# Tuning an antibody Fv against bacterial ferredoxin

The target is a bacterial ferredoxin: MAAKATILPENVSGRFSVNSECIDCDLCRQEAPANFTREKMKGYSYVSKQPANEAEQEQCEAALQTCPVDAIAKG

The starting antibody Fv, with each chain numbered sequentially, is: VH: QVQLQQSGPELVRPGASVKMSCKASGYTISKYLLHWVKQRPGQALEWIGMILADSDYITLNQKFRGKATLNVDKSSNTAYMQLSSLTSEDSAVYYCARLAGRDQYWGQGTTLTVSS VL: DIQMTQSPASLSASVGETVTITCRASENISKSLTWYQQKQGKSPQLLVYNANKLAEGVPSRFSGSGSGTQFSLKINSLQPEDFGGYFCQHFRKGLLTFGGGTKLEVK

Folding the sequences together gives this model.
């Protein structure tokens, strides 16, 4: 039974979030740079801005699909 | 600027092992996913696996489990791949690559020839 | 695992012609598809990412399109330097998959 992932505290409320399984691989930050930011002390991604328009929504969905560890959720 | 410099060509006998290197300049290799890719002459690219050394994350294509071993030496900023129990099927060009959306960096390739 | 089916495997064309190469995914991958060019003896070079976004420095005669399971790379007005290999690629959930490739040869 895998350890339960927890939502990272820096995520702003909304549709997308990053959980504690993030491995800091940078892929989501490259895909959706307006929406995902690196927490520089702990070294993980979090959602710093929920998508504001259709282009950002598409980028966040792409970030979710590319995440190698399924650390990004869409509510 | 970002470069991935791979070790030179290898000529080895069947049954041996080989270790090839991929040295990064312009970035810290352990902070980003690094992929290894095989290409036999005239054939398609075949993904071997990837490593994110800072997170102790390694994933291998099932076909290469037991064949390939991936490592990173952080102090030399160099990734390594070891191939074991070599056969003629392992004769190919091997690439290391950082593949992240628009941030694509490929090494020049290492040619491995497995010959009796 | 997602399979990427690329066609045609080889294609002959003349300078100035327009060609289209296709890639089909075995399941919906949205726009998560990358195109590479590979000259003989060289490593792959990025052409298109996210299905339709041109990489820096890539001529505008290249264009990518598609979403879901069907994708195309179009090369308008072929130049001599465009002959070579072309591959599609998808990365998802820790797995990287390449298409079988297309060899574009001068007629």

All structures and binding effects described here come from computation, not from experiment.

## The heavy chain and the target's Ile23–Gln30 stretch

Heavy-chain L33V is predicted to diminish binding sharply. In CDR-H1, Leu33 packs against the target's Cys25 and Leu27, whereas the valine mutant yields no reliable bound structure. Valine is shorter and branches next to the backbone, so it may be unable to reach this nonpolar patch.

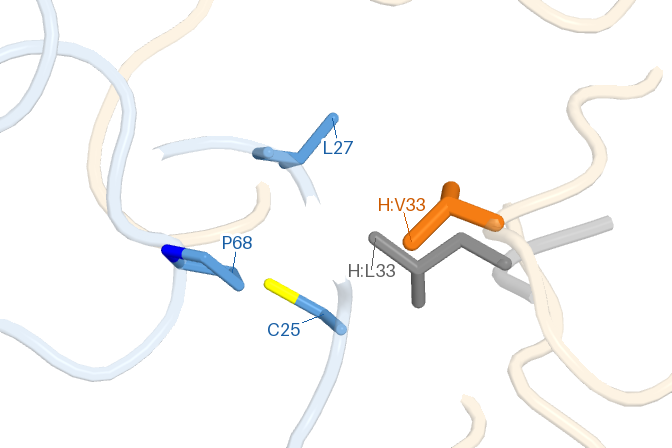
Heavy-chain L33V near target Cys25, Leu27 and Pro68, with the old side chain gray, the new one orange and target residues blue. Throughout, dashed lines are the polar contacts of just the one model drawn; the text counts only contacts that most of the models share.

With heavy-chain L52I + D103Y, the modelled interaction gets weaker. Leu52 in CDR-H2 rests on target Ile23 and Cys25, but isoleucine keeps only the Cys25 contact. In CDR-H3, Tyr103 lies against target Gln30, to which Asp103 made a hydrogen bond. A new salt bridge from heavy-chain Arg98 to target Asp26 evidently does not compensate.

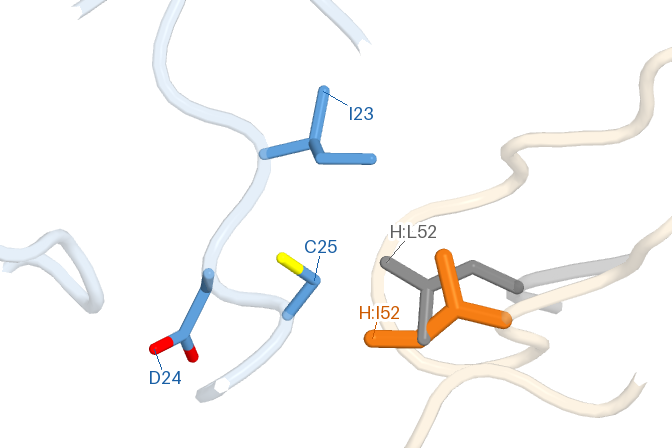
Heavy-chain L52I beside target Ile23, Asp24 and Cys25.

Heavy-chain Y57N is computed to be unfavorable. The ring of Tyr57 in CDR-H2 covers target Ile23 and Val69, while the small, polar asparagine only grazes Ile23. Heavy-chain Arg102 gains a hydrogen bond to the backbone of target Gln30, but the lost hydrophobic packing seems to matter more.

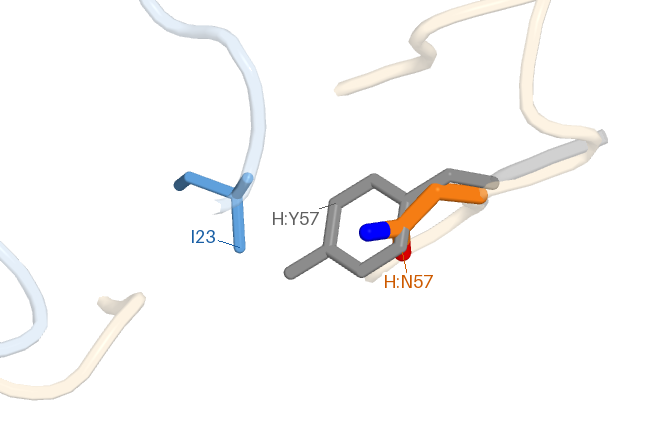
Heavy-chain Y57N near target Ile23, with the old binder laid onto the new pose.

## CDR-L1 and the target's Glu58–Thr66 helix

Light-chain S30V leaves predicted binding essentially unchanged. Ser30 makes only glancing contact with target Gln65, and valine instead leans on target Glu58. A small hydrophobic group against a charged residue probably has little to offer, and the starting design stays the best design so far.

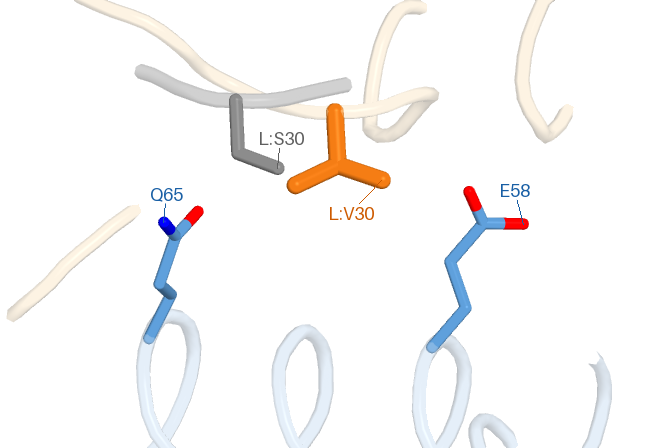
Light-chain S30V beside target Glu58 and Gln65.

Light-chain S30Y is predicted to boost binding. Unlike serine or valine, tyrosine spreads along the helix, packing on target Glu61, Ala62 and Gln65. Its ring can cover alanine and the methylene groups of the longer side chains while its hydroxyl tolerates polar surroundings, a likely reason for the gain. Hydrogen bonds also appear from the light-chain Asn28 backbone to target Gln65 and from light-chain Ser32 to target Glu31. This mutant becomes the best design so far.

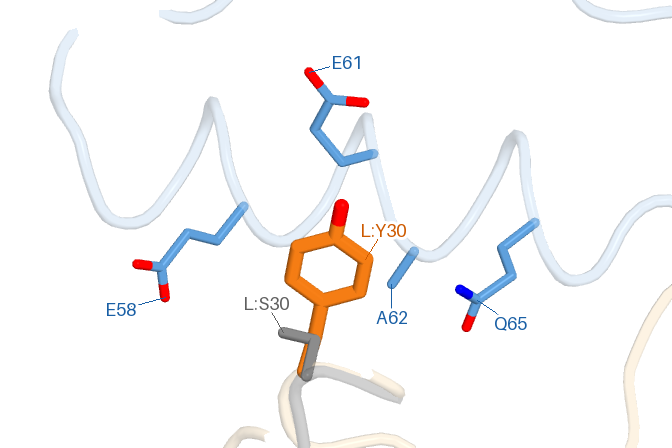
Light-chain S30Y against target Glu58, Glu61, Ala62 and Gln65, with the old binder laid onto the new pose.

## Contacts around the target's Ile23 and Pro68

Heavy-chain S55Y is computed to be roughly neutral. Ser55 in CDR-H2 packs on target Ile23 and hydrogen-bonds to its backbone. Tyrosine gives up that bond but extends the packing to target Asp24, apparently an even trade. Serine is retained.

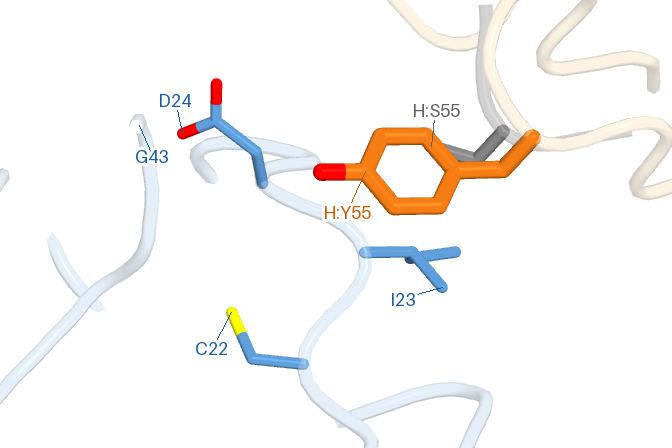
Heavy-chain S55Y among target Cys22, Ile23, Asp24 and Gly43.

After light-chain G94H, the modelled interface is about as good as before. Gly94 in CDR-L3 only brushes target Pro68, and histidine finds no lasting partner on the target. With little lost or gained, glycine stays.

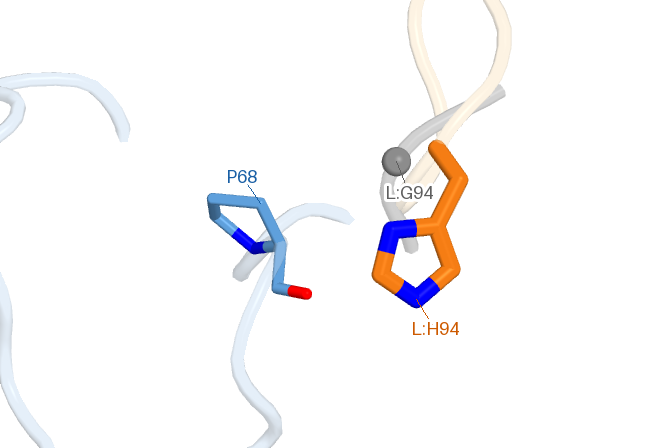
Light-chain G94H near target Pro68.

Light-chain G94I makes the modelled interaction weaker. Isoleucine skims target Pro68 just as glycine does, so the contacts do not explain the result. Since histidine is tolerated, size alone is an unlikely cause; branching next to the backbone may suit this loop poorly.

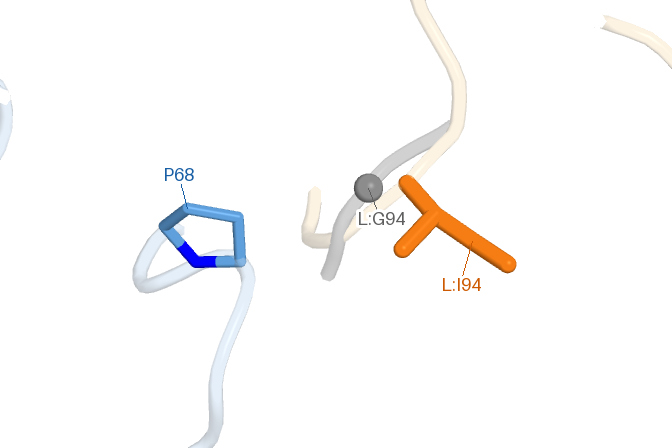
Light-chain G94I near target Pro68.

Combining heavy-chain S55V + light-chain Y30S is computed to be strongly unfavorable. Val55 loses serine's hydrogen bond and most of its packing with target Ile23. Ser30 gives up tyrosine's coverage of the helix, leaving a faint touch on target Gln65. The hydrogen bonds from heavy-chain Asp103 to target Gln30 and from the light-chain Asn28 backbone to target Gln65 also disappear. Undoing the tyrosine presumably accounts for part of the drop, but valine's share is unknown.

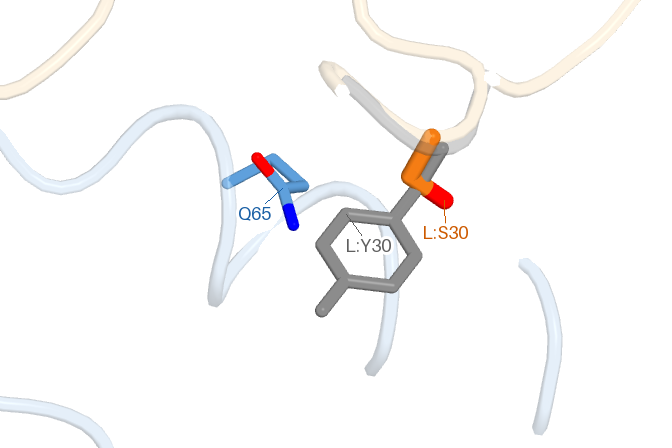
Light-chain Y30S near target Gln65, with the old binder laid onto the new pose.

## The CDR3 loops and their neighbors

With heavy-chain D103R + light-chain R92S + K93N, the modelled interface deteriorates greatly. Arg103 replaces a like-charge approach to target Asp26 with a salt bridge, but loses the hydrogen bond to target Gln30. In CDR-L3, Ser92 packs on target Gln65 as arginine did. Asn93 keeps lysine's backbone hydrogen bond with target Gln65, yet loses the one with Thr66, along with the packing and salt bridge to Asp70. An attractive new charge pair can evidently be outweighed by losses elsewhere.

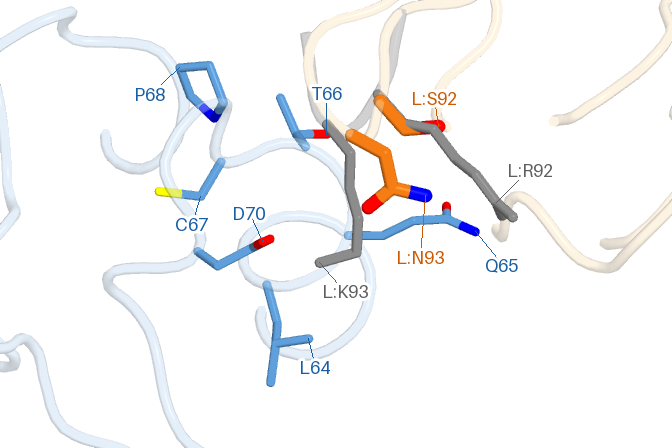
Light-chain R92S + K93N beside the target segment from Leu64 to Asp70.

On its own, heavy-chain L52I is predicted to diminish binding. Leucine's firm contact with target Ile23 and Cys25 gives way to slight contact with Ile23, Asp24 and Cys25. The side chains are isomers, so shape probably matters more here than greasiness. This substitution may also explain some of the earlier loss with L52I + D103Y.

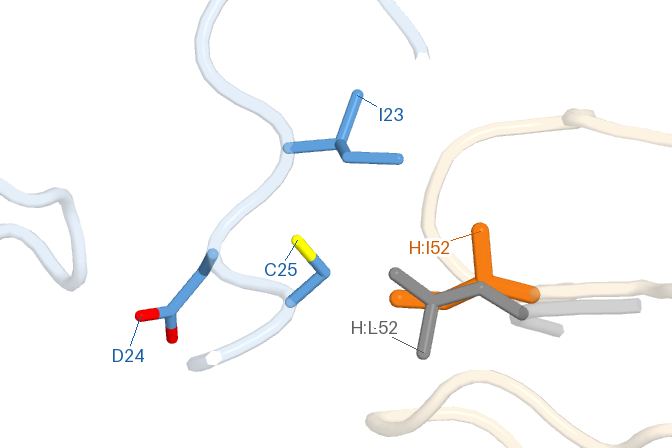
Heavy-chain L52I alongside target Ile23, Asp24 and Cys25.

For heavy-chain A100S + light-chain N28Y, the modelled interaction gets stronger. Ala100 in CDR-H3 scarcely reaches target Leu27 and Gln30, whereas serine's hydroxyl hydrogen-bonds to target Asp26. Tyr28 in CDR-L1 keeps asparagine's backbone hydrogen bond to target Gln65. The serine offers the more visible explanation, but neither substitution is tested alone. Both are carried into the new best design so far.

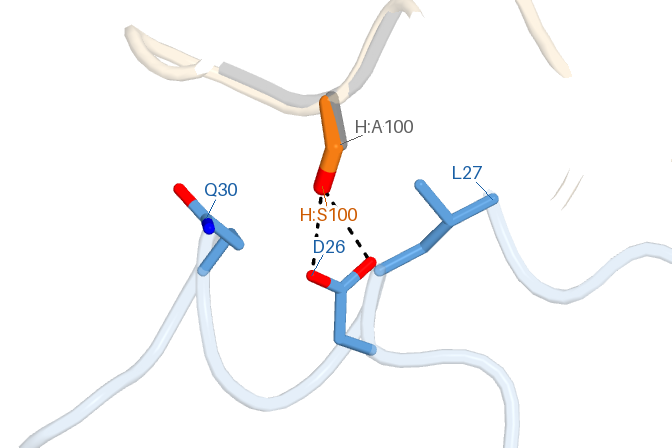
Heavy-chain A100S near target Asp26, Leu27 and Gln30.

Heavy-chain Y57L + S100N + light-chain S32I is computed to be unfavorable. Leu57 loses tyrosine's packing on target Ile23 and Val69, only skimming Pro68 and Val69. Asn100 leaves target Asp26, packing on Cys25 and making backbone-mediated hydrogen bonds with Cys25 and Gln30. In CDR-L1, Ile32 exchanges the hydrogen bond to target Glu31 for packing on Ala62 and Thr66.

The changes spread through the heavy chain: Arg102 engages target Gln30, Leu33 moves from target Cys25 and Leu27 to Pro68, and Leu52 releases target Cys25. Disturbing these leucines may cost more than the new contacts return.

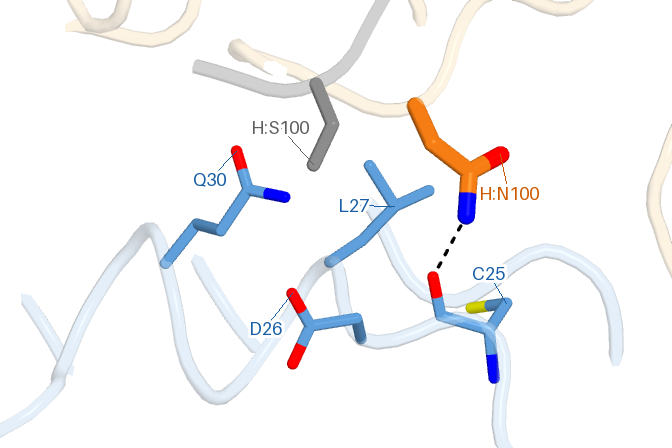
Heavy-chain S100N among target Cys25, Asp26, Leu27 and Gln30.

## CDR-H2, CDR-L3 and the surrounding loops

Heavy-chain S55N + light-chain F91Y is predicted to diminish binding substantially. Asn55 still packs on target Ile23 but lacks serine's hydrogen bond. In CDR-L3, Tyr91 sits on target Leu27 and Thr66 just as phenylalanine does. Light-chain Arg92 loses contact with target Gln65, and heavy-chain Asp103 no longer crowds target Asp26. These modest changes do not readily explain so large an effect, especially as S55Y loses the same hydrogen bond without penalty.

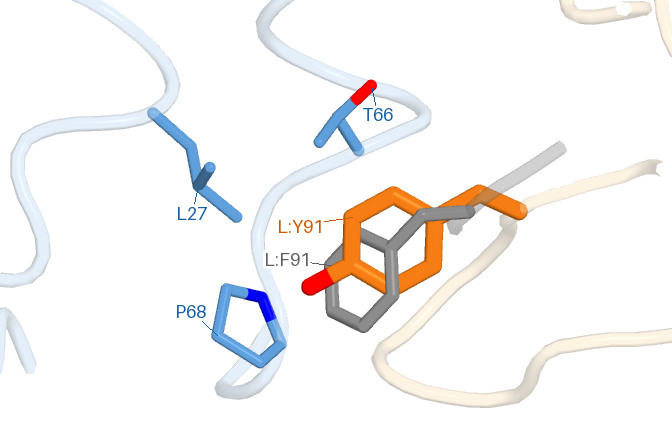
Light-chain F91Y near target Leu27, Thr66 and Pro68.

The modelled interface deteriorates with heavy-chain Y32F + L52F + light-chain F91Y. Phe32 in CDR-H1 preserves tyrosine's packing on target Asp26, Phe52 adds target Asp24 to leucine's contacts, and Tyr91 again rests on target Leu27 and Thr66. Heavy-chain Tyr57 even gains a hydrogen bond to the backbone of target Pro68, so the contacts reveal no clear cause. Both mutants containing F91Y fare poorly, which casts suspicion on it without isolating it.

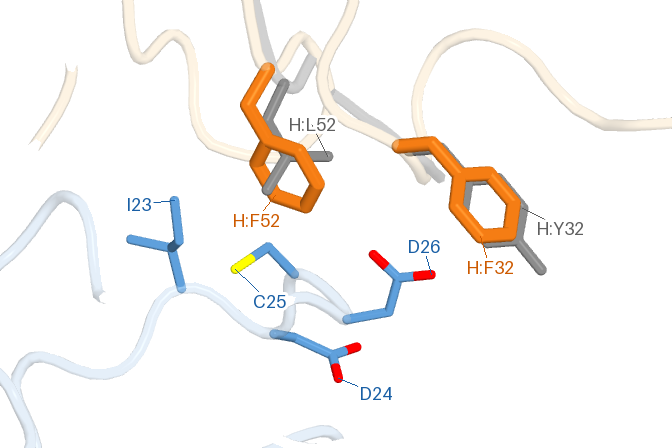
Heavy-chain Y32F + L52F beside target Ile23, Asp24, Cys25 and Asp26.

Heavy-chain S55G + G101D + light-chain I29W makes the modelled interaction much weaker. Gly55 loses serine's hold on target Ile23, merely brushing it and Pro68. Where Gly101 in CDR-H3 grazed target Gln30, aspartate forms a salt bridge with target Arg29 but sits near the like charge of Asp26. Trp29 in CDR-L1 loses isoleucine's slight contact with target Gln65.

The whole pose shifts. Heavy-chain Tyr57 gains packing on target Pro68, but heavy-chain Ser100 and Asp103 pull away from target Asp26 and Gln30 and lose their hydrogen bonds, a plausible source of the damage.

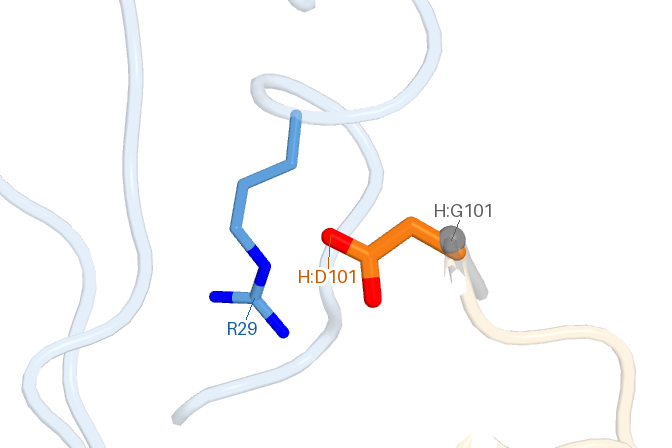
Heavy-chain G101D near target Arg29, with the old binder laid onto the new pose.

Heavy-chain L52M + S100E + light-chain G94W is computed to be highly unfavorable. Met52 maintains the packing on target Ile23 and Cys25, while Trp94 makes only marginal contact with target Pro68 and Asp70. Glu100 packs on target Leu27 and forms a backbone hydrogen bond with Gln30, and heavy-chain Tyr57 bonds to the target Pro68 backbone. However, Glu100 also replaces serine's hydrogen bond to target Asp26 with a neighboring negative charge. Repulsion is a reasonable suspect, though the other substitutions may contribute.

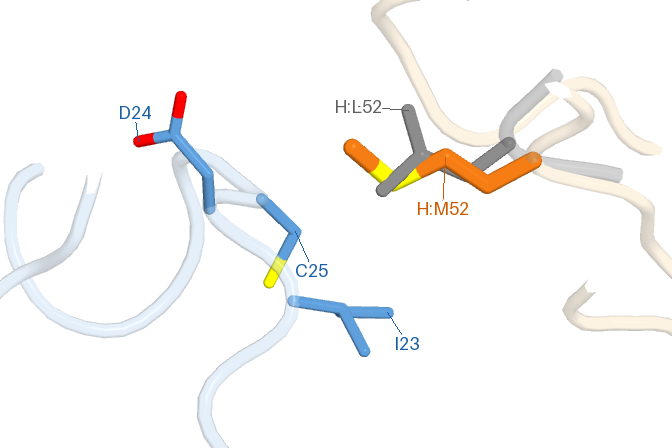
Heavy-chain L52M beside target Ile23, Asp24 and Cys25.

With light-chain N52D + F91N + L95R, the modelled interface improves. Asn91 exchanges phenylalanine's packing on target Leu27 and Thr66 for a hydrogen bond to Thr66. Light-chain positions 52, in CDR-L2, and 95, in CDR-L3, make no sustained target contact before or after. The light-chain Gly94 backbone now hydrogen-bonds with that of target Thr66, and heavy-chain Tyr57 packs on target Pro68 and bonds to its backbone. A smaller residue at 91 may let CDR-L3 settle closer, but credit cannot be divided among the substitutions, and all are kept.

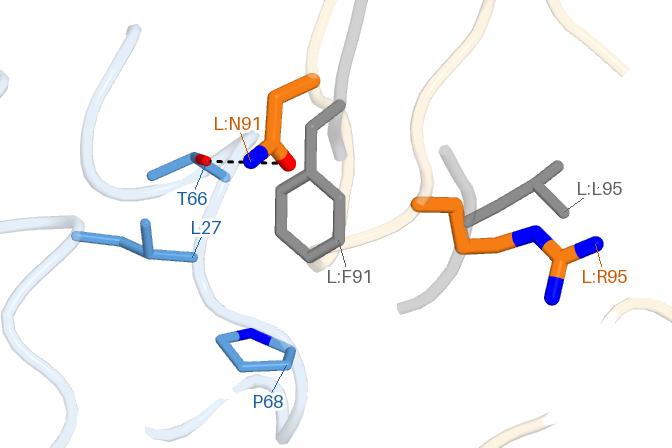
Light-chain F91N + L95R near target Leu27, Thr66 and Pro68.

## What the target wants from a binder

This last mutant is the best design overall, with a confidently modelled interface and predicted binding far stronger than at the start. It carries heavy-chain A100S and light-chain N28Y + S30Y + N52D + F91N + L95R.

Its sequence is: VH: QVQLQQSGPELVRPGASVKMSCKASGYTISKYLLHWVKQRPGQALEWIGMILADSDYITLNQKFRGKATLNVDKSSNTAYMQLSSLTSEDSAVYYCARLSGRDQYWGQGTTLTVSS VL: DIQMTQSPASLSASVGETVTITCRASEYIYKSLTWYQQKQGKSPQLLVYNADKLAEGVPSRFSGSGSGTQFSLKINSLQPEDFGGYFCQHNRKGRLTFGGGTKLEVK

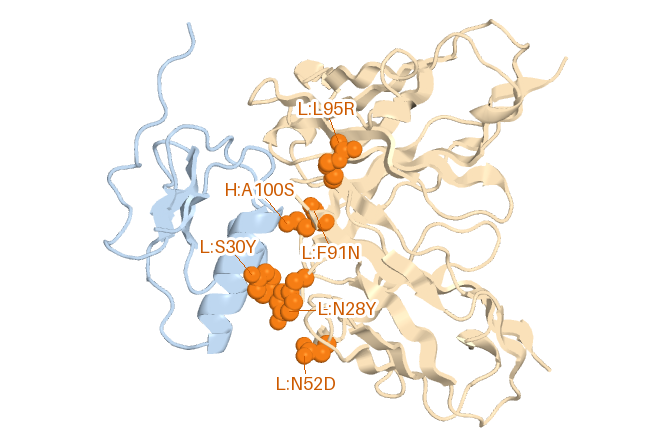
The whole final complex, with the target pale blue, the binder pale orange and side chains that differ from the start as orange spheres.

On the heavy chain, the predictions favor well-fitted hydrophobic side chains: leucines at 33 and 52 over target Ile23, Cys25 and Leu27, and tyrosine at 57 across target Ile23, Pro68 and Val69. Beside them, the preferred design uses Ser100 to hydrogen-bond with target Asp26 and Asp103 with target Gln30. Heavy-chain position 55 accepts serine or tyrosine.

On the light chain, they favor a broad aromatic residue at 30 along the target's Glu58–Gln65 stretch, the clearest gain from a single substitution. Polar contacts complete this side: Ser32 to target Glu31, Asn91 to target Thr66, Lys93 to target Asp70, and the backbones of light-chain residues 28, 93 and 94 to target Gln65 or Thr66.

The predictions argue against valine at heavy-chain 33, isoleucine at heavy-chain 52 or light-chain 94, and giving up the ring at heavy-chain 57. Less certainly, because the evidence comes from combined substitutions, they disfavor added negative charge near target Asp26, tyrosine at light-chain 91 and the loss of light-chain Lys93.